# Reading an antibody interface, one mutant at a time

The target is the biotin carboxyl carrier protein subunit of bacterial acetyl-CoA carboxylase, possibly only one domain of it.

Target sequence: MQEVKATMAGSVWKITVKPGEVVEEDQDIVILESMKMEIPIGAEDDGTVKEIKVAEGDFVNEGDVIAIIE

Starting design, VH then VL, each chain numbered sequentially from its own first residue: VH: EVQLQQSGADLVKPGASVKLSCTASGFTISRSFIHWVKQRPEQGLEWIGRIKTSTGKLKYDPKFQGKATITTDTSSNTAYLQLSSLTSEDTAVYYCASRYFVDGKKIVYWGQGTSVTVSS VL: DIQMTQSPASLSASVGETVTITCRASGNVKGYLAWYQQKQGKSPQLLVYSASNLADGVPSRFSGSGSGTQYSLKINSLQPEDFGSYYCQHYLNNLVTFGGGTKLEIK

Every structure here, and every verdict on binding, is computed; nothing has been measured.

## 1. VH T53V and VH R99T

The first mutant carries two replacements, T53V in CDR-H2 and R99T in CDR-H3 of VH. Predicted binding is improved, and both become part of the running best. VH T53 has no steady target contact, and neither does V53. VH R99 forms a salt bridge with target E24 and its side chain H-bonds to the backbone of E25; T99 loses both. The pose shifts, however: VH R31 now packs on target I31 and pairs with E38, while VH F33 moves from E25 to D26. The new R31 contacts probably repay the lost ones, though the two replacements are not separated.

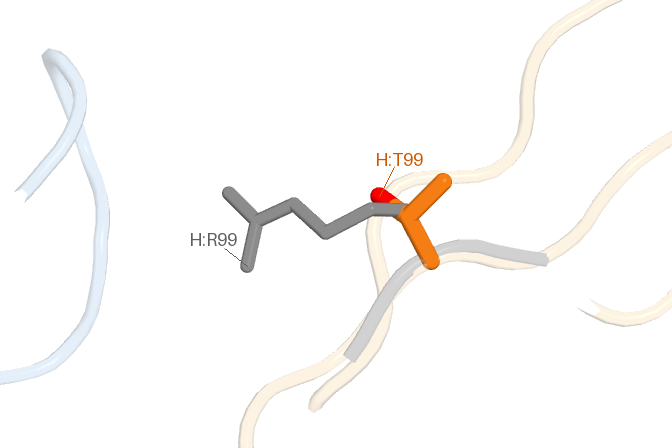
Close-up of VH R99T, old side chain gray and new one orange, with the old binder laid onto the new pose; no target residue, which would be blue, is close enough to be drawn. In every panel, a dashed line is a polar contact in that particular model; only those that persist from model to model count as bonds in the text.

## 2. VH F33L and VL Y32F

This mutant combines F33L in CDR-H1 of VH with Y32F in CDR-L1 of VL. The predicted effect is negative, so the running best stays. VH F33 packs on target D26 and Q27, whereas L33 only grazes E25 and D26. VL Y32 packs on target V22, E24 and D46, and its side chain H-bonds to the backbone of V23 and G47. F32 keeps the packing but loses both H-bonds, as it must without a hydroxyl. A new salt bridge from VH K57 to target E25 does not make up the difference.

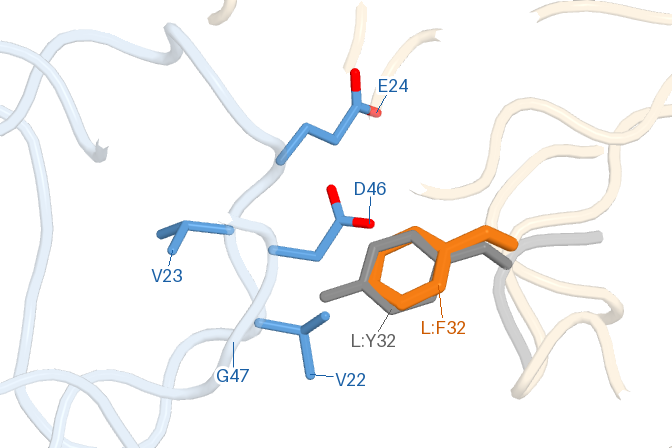
Close-up of VL Y32F with target V22, V23, E24, D46 and G47.

## 3. VH R31K and VH G104F

Here VH takes R31K in CDR-H1 and G104F in CDR-H3. The pair is predicted to be very harmful, and the running best is kept. In that design VH R31 packs on target I31 and pairs with E38, despite sitting near the like charge of K14, and the backbone of VH G104 H-bonds to E21. The mutant is not placed with any confidence, so its own contacts cannot be read. Since K31 keeps the positive charge, the bulk of F104 is the likelier problem, but this is only an inference.

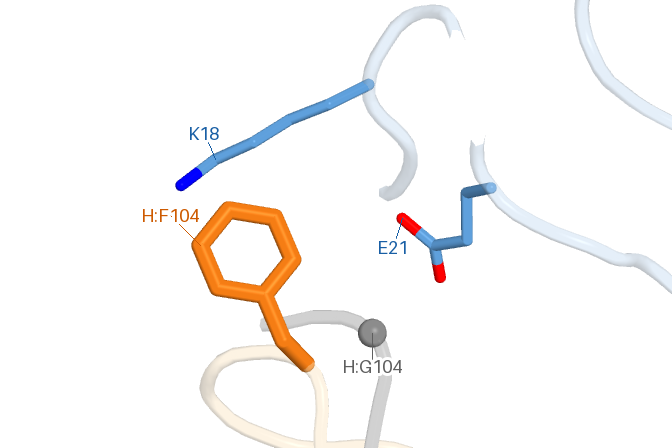
Close-up of VH G104F, laid onto the earlier design's pose, with target K18 and E21.

## 4. VL Y32F and VL Y91Q

Both replacements are in VL: Y32F in CDR-L1 and Y91Q in CDR-L3. They are expected to reduce affinity sharply, and neither is carried forward. F32 still packs on target V22, D46 and G47, but the H-bonds to the backbone of V23 and G47 are gone again. VL Y91 packs on target E24; Q91 does too, and adds H-bonds to E24 and D46. New polar contacts evidently do not rescue this mutant, perhaps because Q91 gives up an aromatic ring.

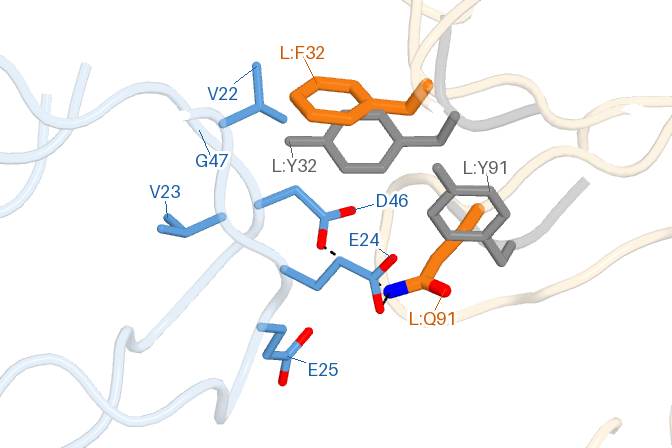
Close-up of VL Y32F and Y91Q with target V22, V23, E24, E25, D46 and G47.

## 5. VH F33K and VH G104S

Now VH receives F33K in CDR-H1 and G104S in CDR-H3. Predicted binding is greatly reduced, and the running best is unchanged. The positions are familiar: VH F33 packs on target D26 and Q27, and the backbone of VH G104 H-bonds to E21. No reliable placement is found for the mutant. A lysine facing acidic D26 looks reasonable on charge alone, so the loss of the aromatic side chain may matter more; G104S could also contribute.

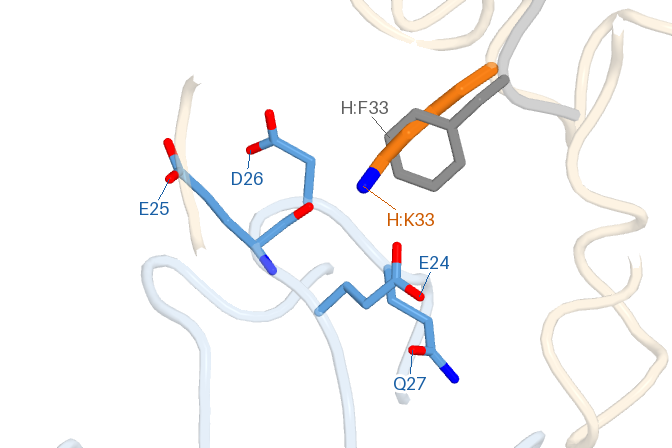
Close-up of VH F33K, laid onto the earlier design's pose, with target E24, E25, D26 and Q27.

## 6. VH F33V, VH R50P and VH F101G

Three VH replacements come together: F33V in CDR-H1, R50P in CDR-H2 and F101G in CDR-H3. The mutant is predicted to diminish binding heavily, and the running best stands. There, VH F33 packs on target D26 and Q27, VH R50 pairs with D26, and VH F101 packs on E24 and Q27. With the mutant's pose uncertain, no replacement contacts can be trusted. Removing two aromatic side chains at once is a plausible cause, but R50P is not ruled out.

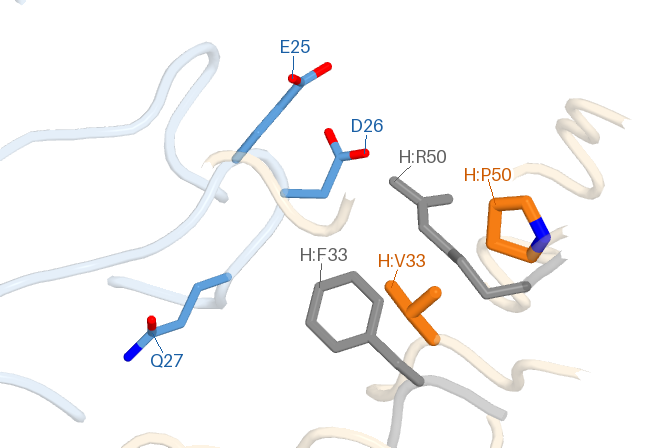
Close-up of VH F33V and R50P, laid onto the earlier design's pose, with target E25, D26 and Q27.

## 7. VH F33R, VH S54D and VL Y32F

This mutant joins F33R in CDR-H1 and S54D in CDR-H2 of VH to Y32F in CDR-L1 of VL. It is predicted to be harmful, and the running best remains. R33 does find salt bridges, with target E24 and E25, and VH K52 gains one with D26. But the pose shifts, and VH R31 loses target I31 and E38 while VH R50 loses D26. F32 again lacks the H-bonds to the backbone of V23 and G47. VH S54 had only faint contact with D28 and P40; D54 sits near D26, where like charges probably repel.

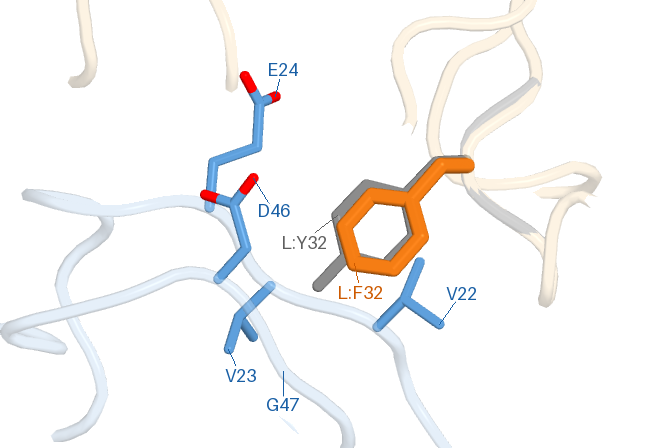
Close-up of VL Y32F, with the old binder laid onto the new pose, and target V22, V23, E24, D46 and G47.

## 8. VL Y91F and VL N94S

Two CDR-L3 replacements in VL are tried, Y91F and N94S. Together they are expected to reduce affinity by a wide margin, so neither is kept. F91 still packs on target E24 and also reaches D46. VL N94 H-bonds through its side chain to the backbone of E25; S94 H-bonds to E25, packs on it, and adds a backbone H-bond to D46. Elsewhere, VL Y32 loses its H-bond to the backbone of V23, and VH F101 loses its packing on E24. These losses point the right way, but the contacts do not fully explain so large a drop.

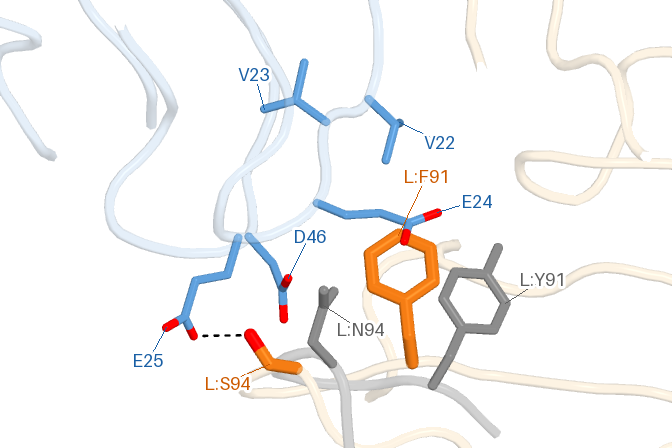
Close-up of VL Y91F and N94S with target V22, V23, E24, E25 and D46.

## 9. VH K52E and VL Y32I

The next pair is K52E in CDR-H2 of VH and Y32I in CDR-L1 of VL. The predicted effect is strongly negative, leaving the running best in place. VH K52 forms a salt bridge with target D28, and VL Y32 has its packing on V22, E24 and D46 plus its two H-bonds to the target backbone. The mutant has no dependable pose. Reversing the charge at VH 52 would set acid against acid, a likely source of trouble, although I32 also discards both ring and hydroxyl.

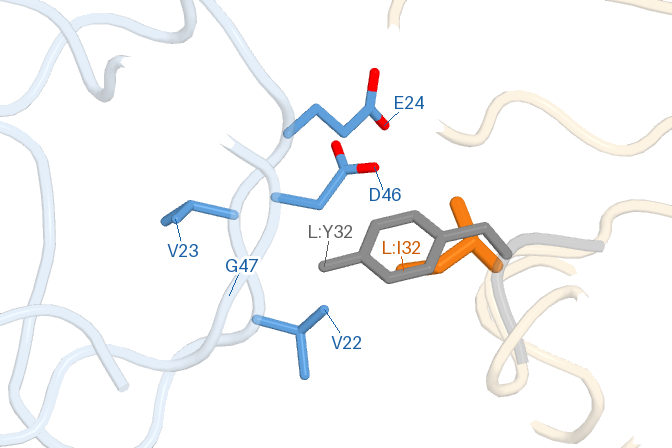
Close-up of VL Y32I, laid onto the earlier design's pose, with target V22, V23, E24, D46 and G47.

## 10. VH Y100D and VL N93S

This mutant has Y100D in CDR-H3 of VH and N93S in CDR-L3 of VL. It is predicted to boost binding, and both replacements enter the running best. Little changes at the two sites: neither Y100 nor D100 holds a steady target contact, and the backbone of VL residue 93 H-bonds to target D46 before and after. Nearby, VL N94 now H-bonds to E24, while VH K57 no longer packs on D26. The contacts give no clear reason for the gain.

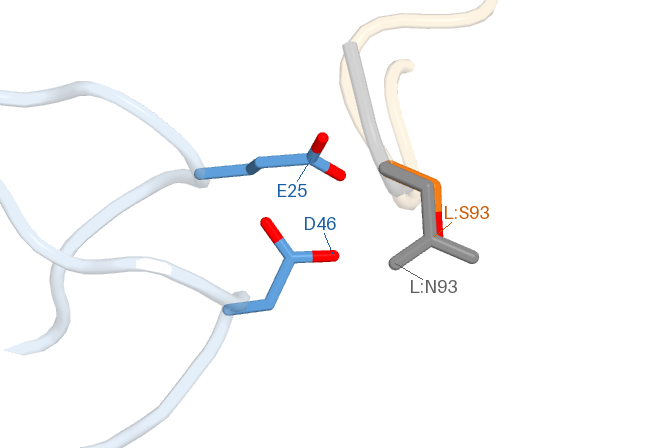
Close-up of VL N93S with target E25 and D46.

## 11. VH K57S and VL Y91F

K57S in CDR-H2 of VH is paired with Y91F in CDR-L3 of VL. Predicted binding is reduced by a large amount, and the running best holds. VH K57 has a salt bridge with target D26; S57 manages only an H-bond to it. F91 packs on E24 just as Y91 does, and VL N94 gains packing on E25. The lost positive charge beside an acidic residue is the clearest visible change, though Y91F may share the blame.

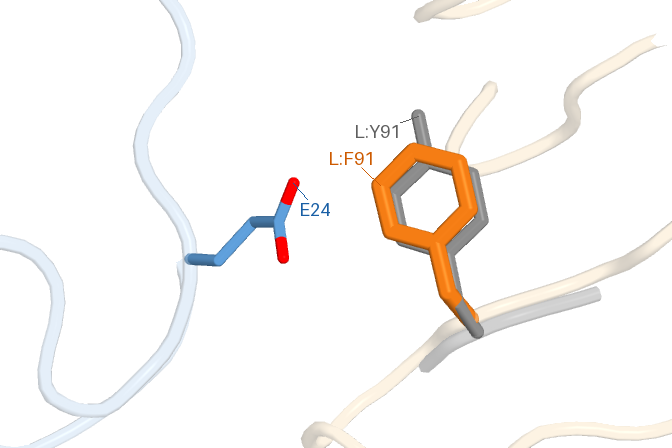
Close-up of VL Y91F with target E24.

## 12. VH F101K and VL Y32F

F101K in CDR-H3 of VH now accompanies Y32F in CDR-L1 of VL. The mutant is predicted to be severely harmful, and the running best is retained. VH F101 packs on target E24 and Q27, and VL Y32 combines packing with H-bonds to the backbone of V23 and G47. The new arrangement cannot be modelled with confidence. K101 brings a charge that should suit E24, so the missing aromatic packing may be what hurts, together with the missing hydroxyl at VL 32.

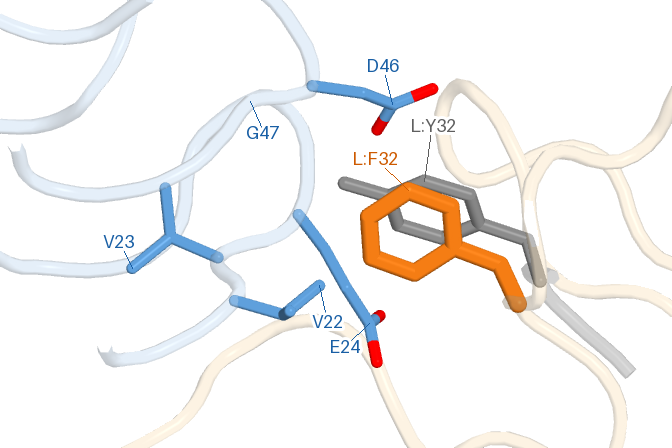
Close-up of VL Y32F, laid onto the earlier design's pose, with target V22, V23, E24, D46 and G47.

## 13. VH F33T and VH R50K

VH takes F33T in CDR-H1 and R50K in CDR-H2. A large loss of affinity is expected, and the running best does not change. T33 and K50 both lack steady target contact, where F33 had packed on D26 and Q27 and R50 had paired with D26. The pose shifts too. VH R31 leaves I31 and E38, while VH K52 trades D28 for D26 and VH D103 pairs with K14. T33 is probably too small to hold F33's place.

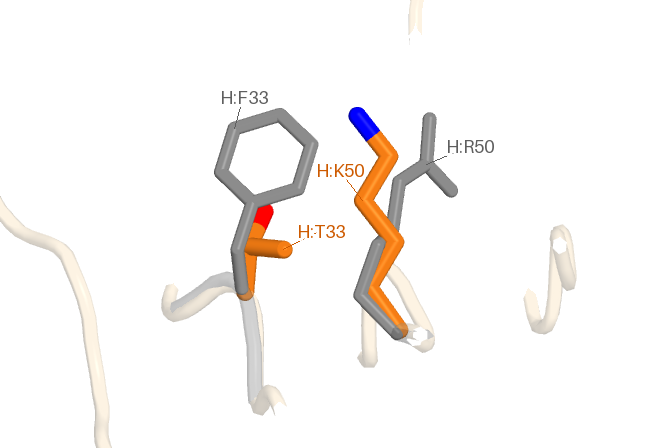
Close-up of VH F33T and R50K, with the old binder laid onto the new pose; no target residue is close enough to be drawn.

## 14. VH F33H, VL Y32S and VL L92R

F33H in CDR-H1 of VH joins two VL replacements, Y32S in CDR-L1 and L92R in CDR-L3. Predicted binding falls far below that of the running best, which stays. H33 packs on target D26 but no longer on Q27. S32 keeps only an H-bond to D46. R92 gains salt bridges with D45 and D46, where L92 made almost no contact. Meanwhile VH R31 loses its packing on I31, and VL S93 its backbone H-bond to D46. The small S32 probably cannot replace tyrosine's packing, and the added charge does not compensate.

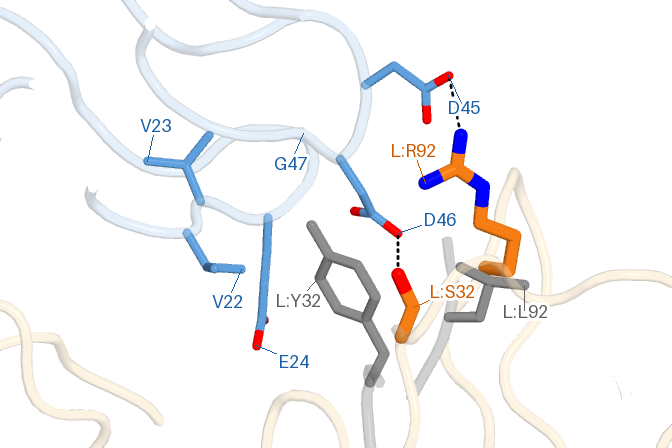
Close-up of VL Y32S and L92R with target V22, V23, E24, D45, D46 and G47.

## 15. VH R50K, VL S50Y and VL N94G

The replacements are R50K in CDR-H2 of VH, with S50Y in CDR-L2 and N94G in CDR-L3 of VL. The predicted effect is positive, and all three join the running best. K50 loses the salt bridge with target D26, and G94 loses N94's H-bond to E24. On the other side of the ledger, VL S50 only brushed V22, whereas Y50 packs on it, and VH K57 gains a salt bridge with E25. The new aromatic packing on V22 is a reasonable explanation, but no mutant isolates it.

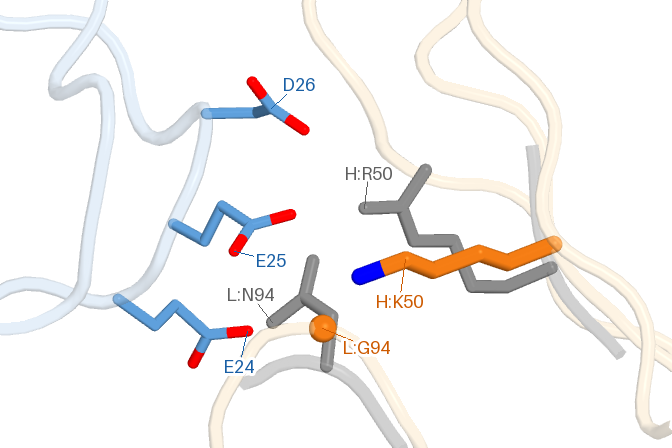
Close-up of VH R50K and VL N94G with target E24, E25 and D26.

## 16. VH G104Y and VL Y50F

G104Y in CDR-H3 of VH is combined with Y50F in CDR-L2 of VL. Binding is predicted to be much weaker, and the running best is kept. VH G104 has only slight contact with target E21; Y104 H-bonds to D28 and to the backbone of G42. The pose shifts, and F50 has no steady contact where Y50 packed on V22. The large side chain at VH 104 may force that shift, making its own new H-bonds a poor bargain.

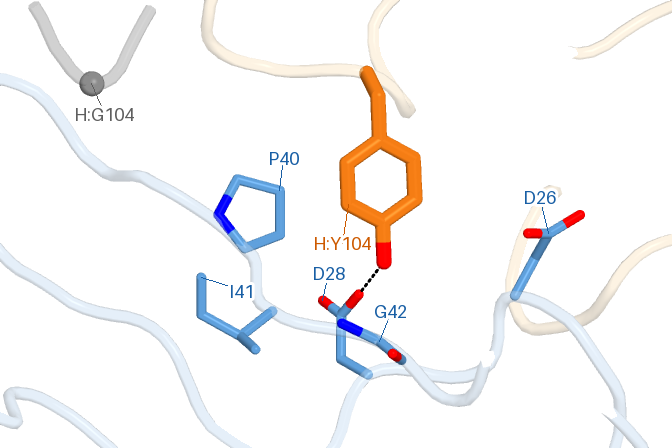
Close-up of VH G104Y, with the old binder laid onto the new pose, and target D26, D28, P40, I41 and G42.

## 17. VH F33E, VL L92D and VL S93P

F33E in CDR-H1 of VH comes with L92D and S93P in CDR-L3 of VL. The combination is predicted to be strongly detrimental, so nothing is carried forward. In the running best, VH F33 packs on target D26 and Q27, VL L92 lies at the edge of D46, and the backbone of VL S93 H-bonds to D46. The mutant's pose is too uncertain to read. Two new negative charges close to acidic target residues are a likely handicap, with S93P as a further suspect.

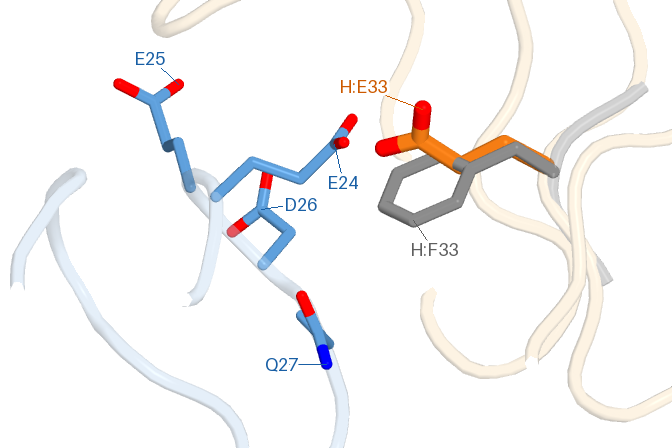
Close-up of VH F33E, laid onto the earlier design's pose, with target E24, E25, D26 and Q27.

## 18. VH F33Y and VL Y50I

F33Y in CDR-H1 of VH is tested with Y50I in CDR-L2 of VL. Together they are expected to reduce affinity markedly, and the running best survives. Locally the contacts look rich: Y33 packs on and H-bonds to target E25, I50 packs on V22, V23 and E24, and VH K52 pairs with E25 and D26. Yet the pose shifts, and VH R31 loses both I31 and E38. That loss may outweigh the gains, though the contacts alone cannot settle it.

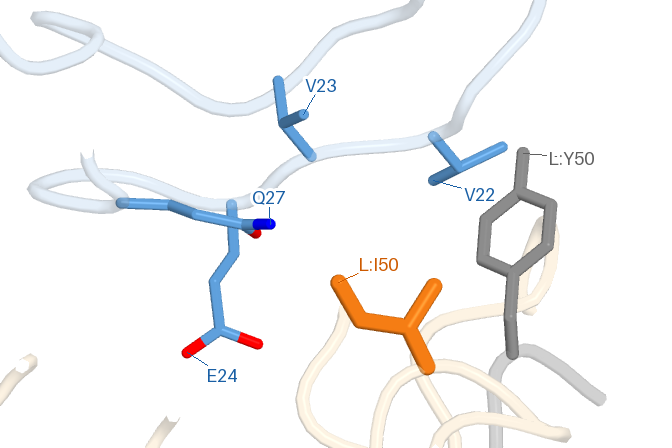
Close-up of VL Y50I with target V22, V23, E24 and Q27.

## The final design

The overall best is the mutant from trial 15, predicted to bind far better than the starting design. It carries T53V, R99T, Y100D and R50K in VH, and S50Y, N93S and N94G in VL.

Final design, VH then VL: VH: EVQLQQSGADLVKPGASVKLSCTASGFTISRSFIHWVKQRPEQGLEWIGKIKVSTGKLKYDPKFQGKATITTDTSSNTAYLQLSSLTSEDTAVYYCASTDFVDGKKIVYWGQGTSVTVSS VL: DIQMTQSPASLSASVGETVTITCRASGNVKGYLAWYQQKQGKSPQLLVYYASNLADGVPSRFSGSGSGTQYSLKINSLQPEDFGSYYCQHYLSGLVTFGGGTKLEIK

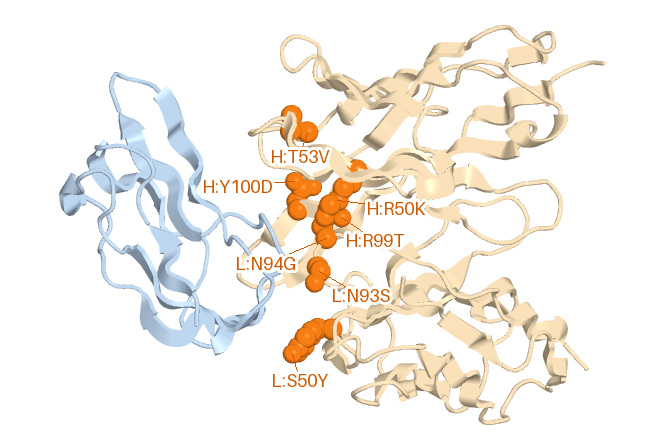
The whole final complex, target pale blue and binder pale orange, with the side chains that differ from the start as orange spheres.

## What this target wants from a binder

The predictions favor a binder that meets the acidic stretch E24 to D28 with positive charge and aromatic packing together. In the final design VH K52, K57, K59 and K106 supply salt bridges there, and K52E and K57S both occur in losing mutants. Yet R99T and R50K occur in improved ones, so not every positive charge is needed.

Charge does not stand in for the aromatic side chains. At VH 33, beside D26 and Q27, eight alternatives to F all appear in losing mutants, even Y and H. F101, on E24 and Q27, fares no better as G or K. In VL, Y32 offers both packing and H-bonds to the target backbone, and F, I and S all accompany losses; so do F and Q at Y91. Y50 on V22 arrives with a gain, while F and I there arrive with losses.

VH R31 is best left reaching I31 and E38, and VH G104 left small, since F, S and Y all coincide with losses. The predictions also advise against new acids facing the acidic stretch; Y100D, which has no steady contact, is no exception to that. Because every mutant combined replacements, these are patterns to test singly, not proven effects of one residue.